User: What surface of the target does this binder cover? The target is a DUF2442 domain-containing protein from Alphaproteobacteria, and the binder is a 93-residue minibinder.

Target sequence: MIKLIRIEVCGPRALALYFSDGSHGEWSAEQILAHDTVLTRPLEREAYFRRAFIEAGALAWPNGLDFSARSLHEELARANKLKSAHAA

Starting binder: PSLEEKLEEVIEEQIYRVLAKSFKKKGISEEEAEKIVEEIGKALLKEVLKNPEMFRFFMYLLLNPIRSYAVRKRSKKYVEKFLKKEGLEYLLN

Computed backbone of the complex, before any changes:
């Protein structure tokens, strides 16, 4: 099962994501912000965006917004942004 | 991967989210936790495939990357109900 093991803020709307399979990649919140919902709107503020944390292997924010590690992993893979420690 | 394999992965993820705190409290290793979650997930998948309401919900989880607190509460209710039905409610404590 894919889980997040570490996250790092690497930009005002970007996180470096590290997964349990040894892969990692940079994720942008730009697509999420386009949804313009009550849950996603606070992420426009960098100070709030930086409050991201890992909860039971998922990416979460204090207002209850969260994303599965599986979904984030697939998104990065589809975008050719997923780097693996063991991949050729 | 097949649709059923994708649904199983989503279901397992929800089971893990419900049980993760309890696994830590009980000193259950991540390796053992994943085996327990996989076993429960395979059993719950069978019920999901036969129940249209559950199927629609877990399909929603599969297709939508953005989750809310309300969505998590609903998945938690399905998982807990299944655990109780299967005599596995001790895993919730």
């Amino acid at each position: 099962m894919i889980k997040l093991i570490r996250i790092e803020v690497c930009g005002p709307r970007a996180l470096a994501l590290y997964f349990s399979d040894g892969s990692h990649g940079e994720w942008s919140a730009e697509q999420i912000l386009a949804h313009d919902t009550v849950l996603t709107r606070p992420l426009e503020r960098e100070a709030y965006f930086r409050r991201a944390f890992i909860e039971a292997g998922a990416l979460a924010w204090p207002n209850g917004l969260d994303f599965s590690a599986r979904s984030l992993h697939e998104e990065l893979a589809r975008a050719n942004k997923l780097k693996s420690a063991h991949a050729a | 991967p097949s649709l059923e394999e994708k649904l199983e992965e989503v279901i397992e993820e929800q089971i893990y989210r419900v049980l993760a705190k309890s696994f830590k409290k009980k000193g259950i290793s991540e390796e053992e936790a994943e085996k327990i979650v996989e076993e429960i997930g395979k059993a719950l998948l069978k019920e999901v495939l036969k129940n249209p309401e559950m199927f629609r919900f877990f399909m929603y989880l599969l297709l939508n990357p953005i989750r809310s607190y309300a969505v998590r509460k609903r998945s938690k209710k399905y998982v807990e109900k299944f655990l109780k039905k299967e005599g596995l409610e001790y895993l919730l404590n």

Expert: It covers the target's N-terminus at M1 and K3, the strands carrying E55, D66 and F67, and nearby loops and helices, including S68 and R70. The patch mixes acidic, basic and nonpolar side chains. All structures and binding outcomes here come from computation, not experiment.

User: The first candidate has E9->L in helix 1 and Y69->R in helix 4. How does it compare with the start?

Expert: It is predicted to bind better and becomes the running best. Binder Y69 only grazes target G64, whereas R69 rests against target N63 and G64 and hydrogen-bonds to the backbone of P62 and N63. Leucine at 9 removes a negative charge near target E74. Either the new bonds or the relieved repulsion could explain the gain.

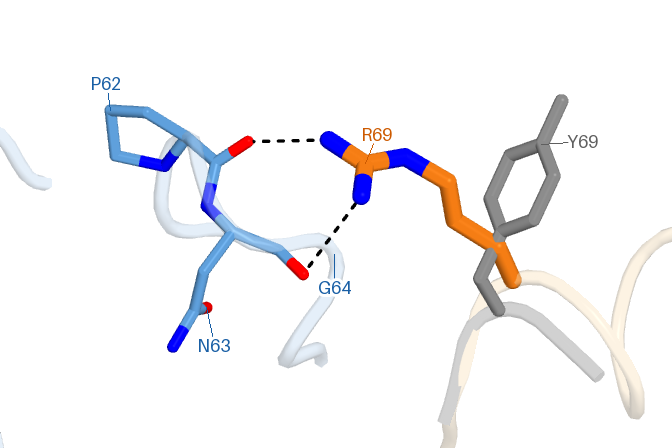
Y69->R beside target P62, N63 and G64, with the old side chain gray, the new one orange and target residues blue. Only one of the repeated predictions is pictured each time, with dashes for its possible hydrogen bonds; the description keeps to bonds found in a majority of the models.

User: What about R67->G, in the binder loop before helix 4?

Expert: Predicted affinity is higher, so the mutation is kept. Glycine preserves the backbone hydrogen bond to target D66. The arginine packs against D66 but also sits near target R70, so removing it may ease repulsion between positive charges or let the loop settle more comfortably.

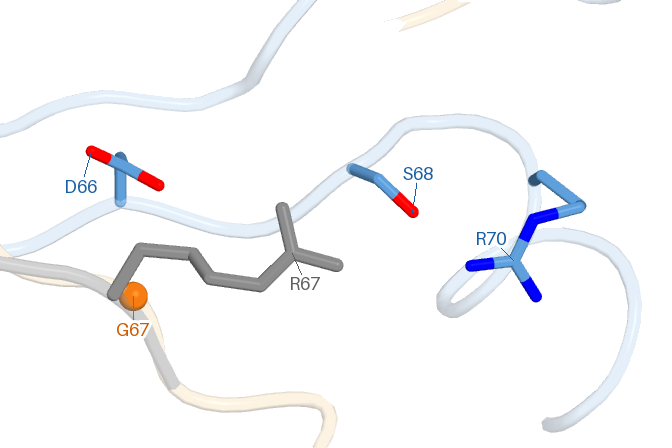
R67->G with target D66, S68 and R70.

User: And Y16->F in helix 1, E34->R in helix 2 and I66->V in the loop?

Expert: Predicted binding is far weaker, and the running best stands. Binder F16 keeps the tyrosine's contacts with target M1, K3 and A56. However, reversing the charge at 34 breaks a salt bridge to target K3, and the smaller V66 retains target F67 but loses I32 and H35. This candidate cannot separate those costs.

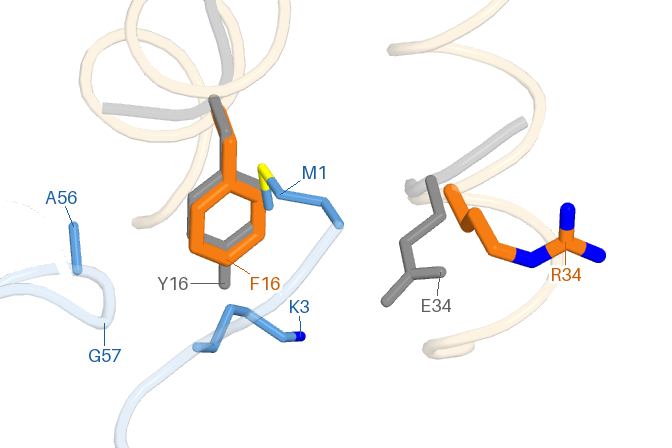
Y16->F and E34->R with target M1, K3 and A56.

User: How does G67->H in the loop fare?

Expert: It is inferior by the score, so glycine stays. The backbone bond to target D66 survives, but other contacts shift, with binder I66 leaving target H35. Since glycine outperforms both arginine and histidine, this position may favor flexibility or a lack of bulk.

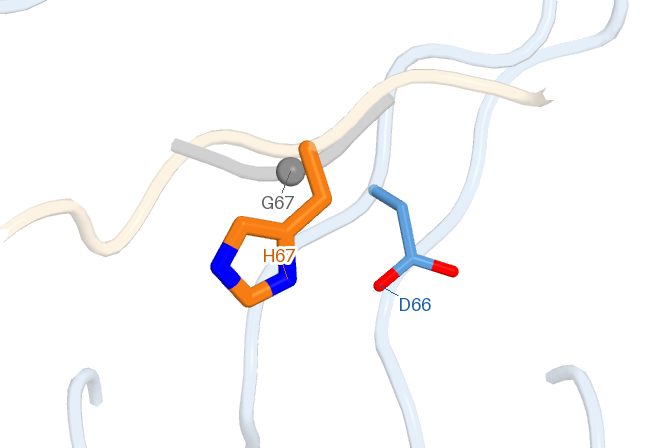
G67->H beside target D66.

User: What happens with A43->E in helix 2, plus V71->T and E86->Y in helix 4?

Expert: This candidate is superior by the score, and all three mutations carry forward. None of these positions makes steady contact with the target, before or after. Elsewhere, binder E13 regains a hydrogen bond to target S68, and binder R17 settles against target A58. The effect may be indirect, and the contacts do not reveal its source.

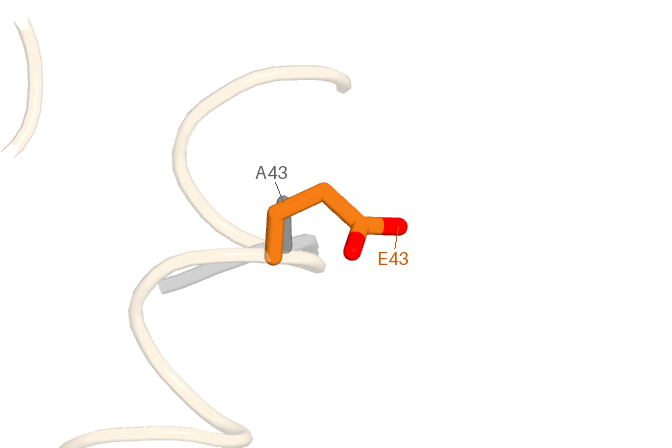
A43->E, with no target residue close enough to draw.

User: What does E13->Q in helix 1 do?

Expert: Predicted affinity is much lower, so it is dropped. Binder E13 forms a salt bridge with target R70 and hydrogen-bonds to target S68 and the R70 backbone. Glutamine exchanges these for contacts with target M1 and I2. The two side chains are similar in size, which suggests that the negative charge holds this network together.

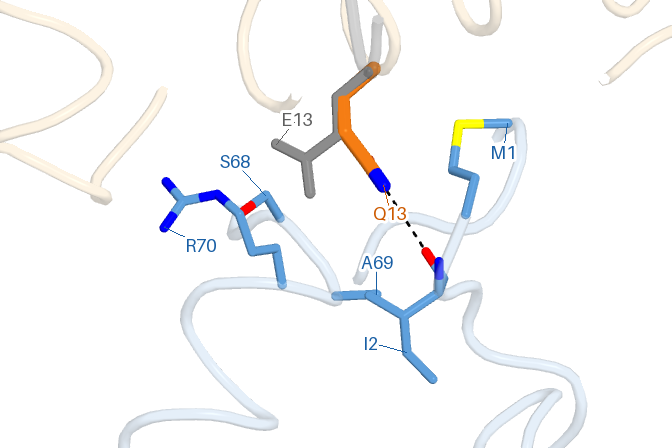
E13->Q with target M1, I2, S68 and R70.

User: How about I36->F in helix 2, with R69->D and E80->L in helix 4?

Expert: The set is predicted to be harmful and is not kept. Binder positions 36 and 80 make no lasting target contact. The short D69 only brushes target N63 and G64, losing arginine's bonds to the P62 and N63 backbone. That is the likeliest cause, since aspartate cannot donate hydrogen bonds to backbone carbonyls, though it is not tested alone.

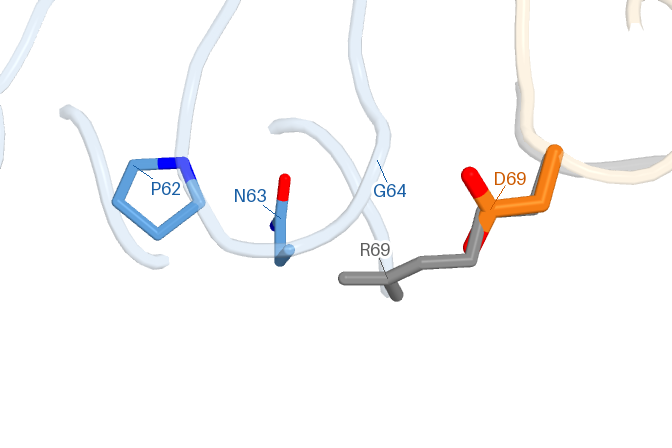
R69->D with target P62, N63 and G64.

User: And V10->E and E12->L in helix 1, with E34->H in helix 2?

Expert: This one is predicted to bind worse, leaving the running best in place. Binder E10 gains a salt bridge to target R70 while binder E13 loses its own, so the two glutamates may compete. Binder H34 lies against target M1 instead of pairing with K3, and position 12 skims M1 either way. A new salt bridge need not be a net gain.

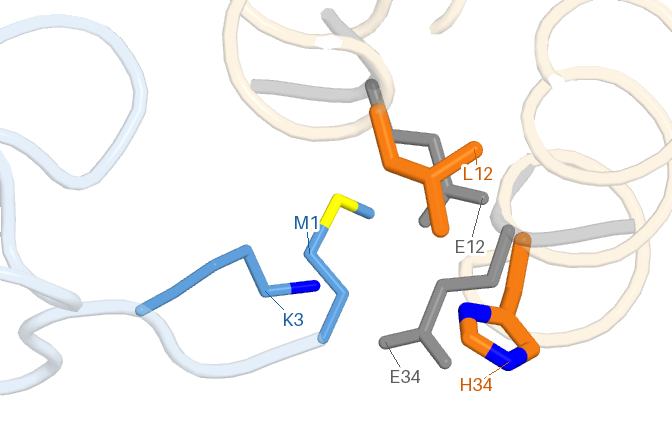
E34->H and E12->L with target M1 and K3.

User: What about L9->E in helix 1, E38->K in helix 2 and I66->E in the loop?

Expert: Predicted binding is about the same, and the running best is retained. Binder E9 again sits near the like-charged target E74, while binder K38 has no steady partner. Like isoleucine, E66 touches target F67, and it adds packing on L65 and a hydrogen bond to H35. Gains and losses may cancel.

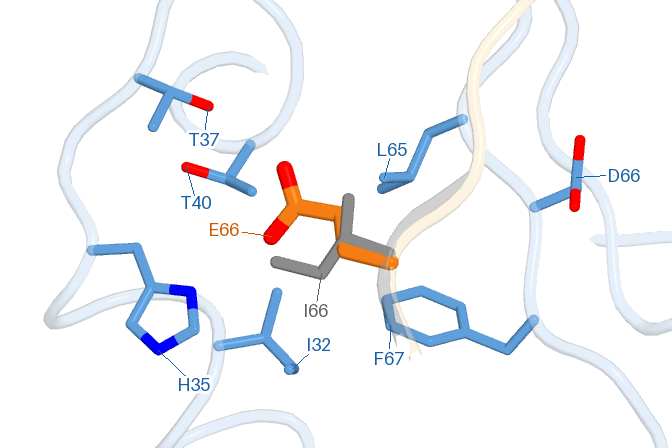
I66->E with target H35, L65 and F67.

User: What is the result of R17->S in helix 1?

Expert: It is predicted to be very harmful, so arginine stays. Binder R17 forms salt bridges with target E55 and D66 and lies across A56 and A58. Serine manages only a faint contact with A56, apparently lacking both the reach and the charge for this acidic pair.

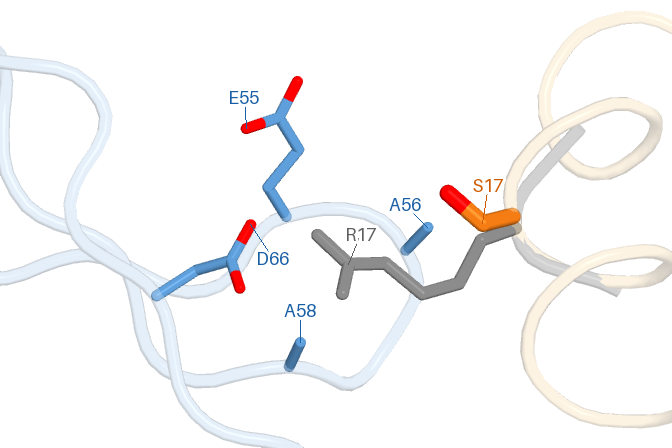
R17->S with target E55, A56, A58 and D66.

User: And E13->N with R17->N, both in helix 1?

Expert: The pair is far inferior by the score and is discarded. The binder cannot be placed reliably, so its new contacts are unknown. Short, neutral asparagines presumably cannot replace the salt bridges to target R70, E55 and D66.

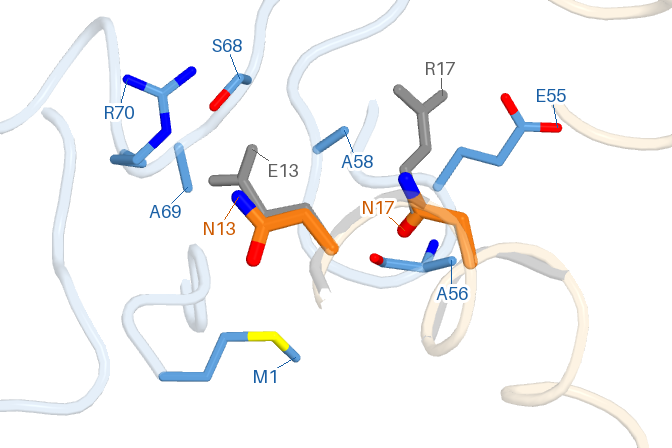
E13->N and R17->N laid onto the earlier design's pose, with target E55, S68 and R70.

User: What does the loop mutation I66->V do alone?

Expert: It is predicted to be harmless but offers no clear gain, so isoleucine remains. Both residues rest on target F67. This suggests that the earlier loss with Y16->F and E34->R owes more to those mutations than to valine, although the surrounding design differs.

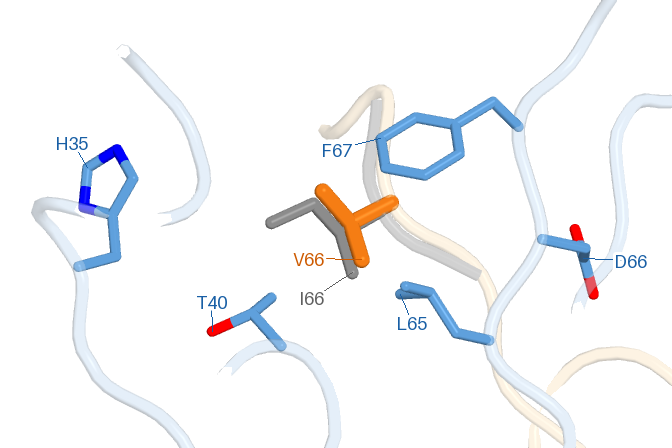
I66->V with target H35, L65 and F67.

User: How do E12->L and E13->Y in helix 1 fare with P65->I in the loop?

Expert: Predicted binding is much weaker, and none is kept. No dependable bound structure emerges. In the running best, binder E12 and P65 touch the target only lightly, so losing the E13 network at target S68 and R70 is the main suspect. Replacing proline could also alter the loop.

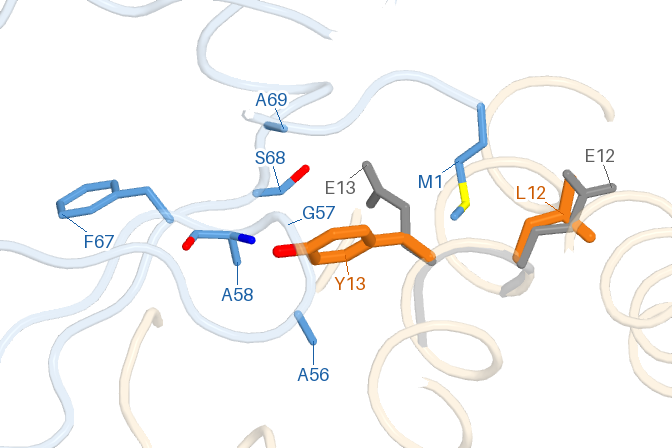
E13->Y and E12->L overlaid on the earlier design's pose, with target M1, F67 and S68.

User: What about R17->M in helix 1, I66->Y in the loop and R72->H in helix 4?

Expert: This candidate is predicted to bind far worse and is set aside. Binder M17 still touches target A56 but loses the bridges to E55 and D66. Binder H72 makes a hydrogen bond to target D66 in place of a salt bridge. Binder Y66 reaches target I32 and L65 as well as F67, but that wider packing seems unable to offset the lost charge pairs.

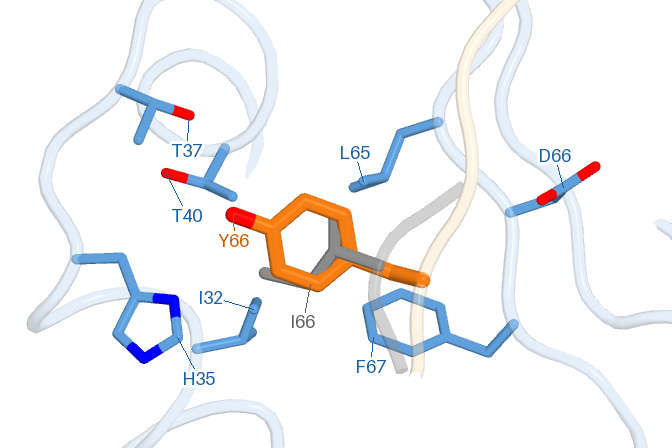
I66->Y with target I32, L65 and F67.

User: And E34->D in helix 2 with S68->F in the binder's loop?

Expert: Predicted affinity is lower, so neither carries forward. Binder D34 still pairs with target K3, and F68 packs against target L39, which serine only grazes. Meanwhile, binder R17 loses packing on target A58, and binder R69 on target N63. The shorter acid or the bulky ring may shift the fit, but the contacts do not settle which.

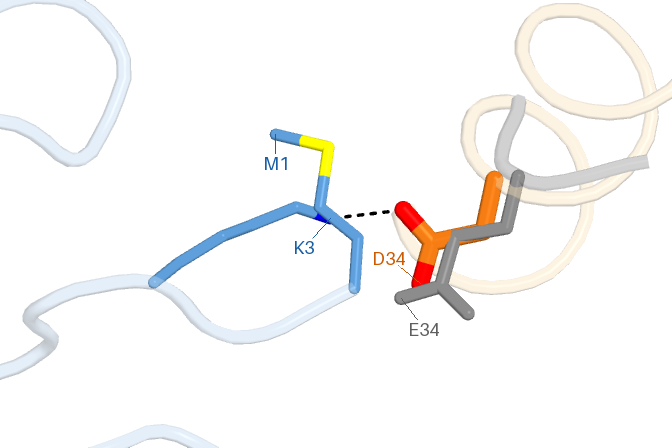
E34->D with target M1 and K3.

User: How does R17->E in helix 1 compare?

Expert: By the score it is far inferior, and R17 stays. The prediction gives no trustworthy placement. An acid replacing arginine would face target E55 and D66, probably turning attraction into repulsion.

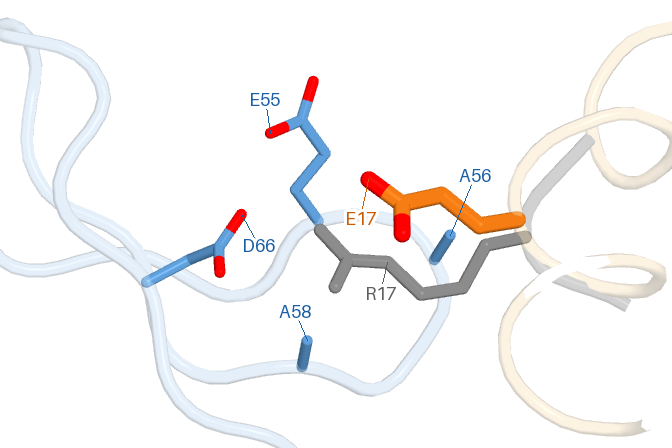
R17->E with target E55, A56, A58 and D66.

User: What happens with E13->K and Y16->L in helix 1?

Expert: Together they are predicted to be very harmful and are rejected. The bound arrangement is uncertain. Lysine would bring a positive charge toward target R70, and leucine may cover target M1, K3 and A56 less well than tyrosine's ring. Their separate effects are unknown.

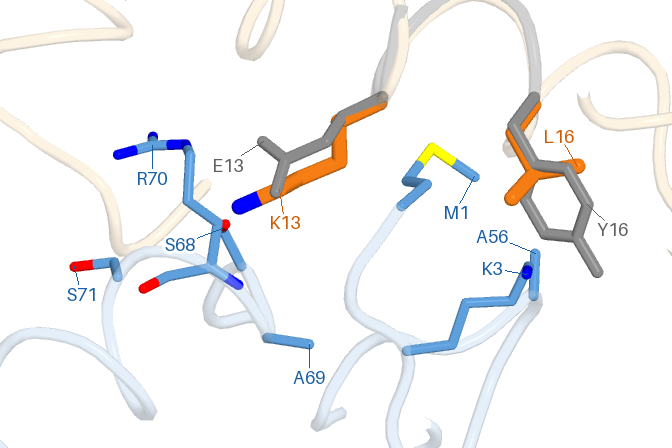
E13->K and Y16->L placed on the earlier design's pose, with target M1, K3, A56 and R70.

User: And E30->R with E34->H in helix 2?

Expert: Predicted affinity is far lower, so the running best is unchanged. Both binder glutamates form salt bridges with target K3. After mutation, R30 has no stable target partner and H34 scarcely reaches target M1. Leaving K3 without either acid plausibly explains the drop.

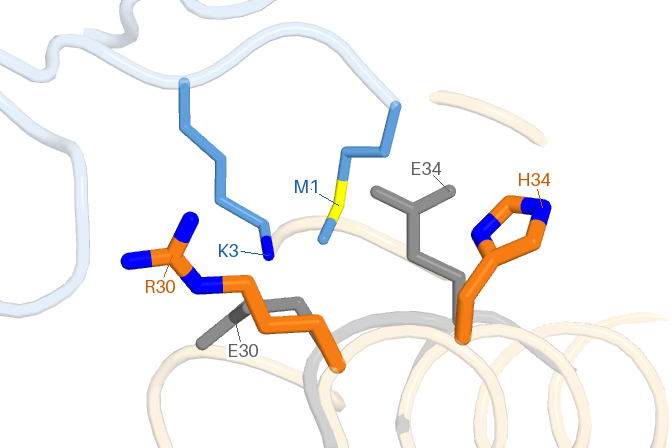
E34->H and E30->R with target M1 and K3.

User: Which design is best overall?

Expert: It is the one carrying E9->L, A43->E, R67->G, Y69->R, V71->T and E86->Y. It is predicted to bind far better than the start, and its interface is modelled with confidence.

Final binder: PSLEEKLELVIEEQIYRVLAKSFKKKGISEEEAEKIVEEIGKELLKEVLKNPEMFRFFMYLLLNPIGSRATRKRSKKYVEKFLKKYGLEYLLN

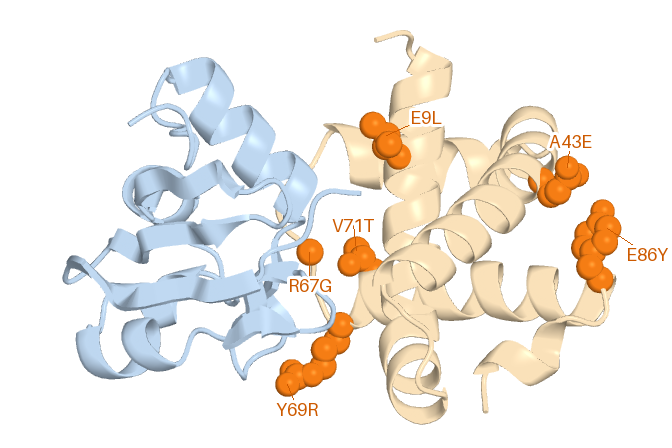
The whole final complex, with the target pale blue, the binder pale orange and side chains that differ from the start as orange spheres.

User: What does this target want from a binder?

Expert: The predictions favor well-placed opposite charges above all. The clearest cases are glutamate at binder position 13, engaging target S68 and R70, and arginine at 17, bridging target E55 and D66. Combined mutations also support glutamates at 30 and 34 for target K3, arginine at 69 for the target backbone at P62 and N63, and, less directly, arginine at 72 for target D66.

Around these, binder Y16 covers target M1, K3 and A56, although its contribution is never isolated. In the binder loop, glycine is the preferred residue of those tried at 67, where the backbone makes the bond. Position 66 is more forgiving, with isoleucine and valine serving about equally against target F67.

The predictions argue against neutralizing or reversing the paired charges and against bulk at 67. More tentatively, they discourage like charges near target R70 or E74, a second acid competing with binder E13, and extra nonpolar packing gained at the expense of salt bridges.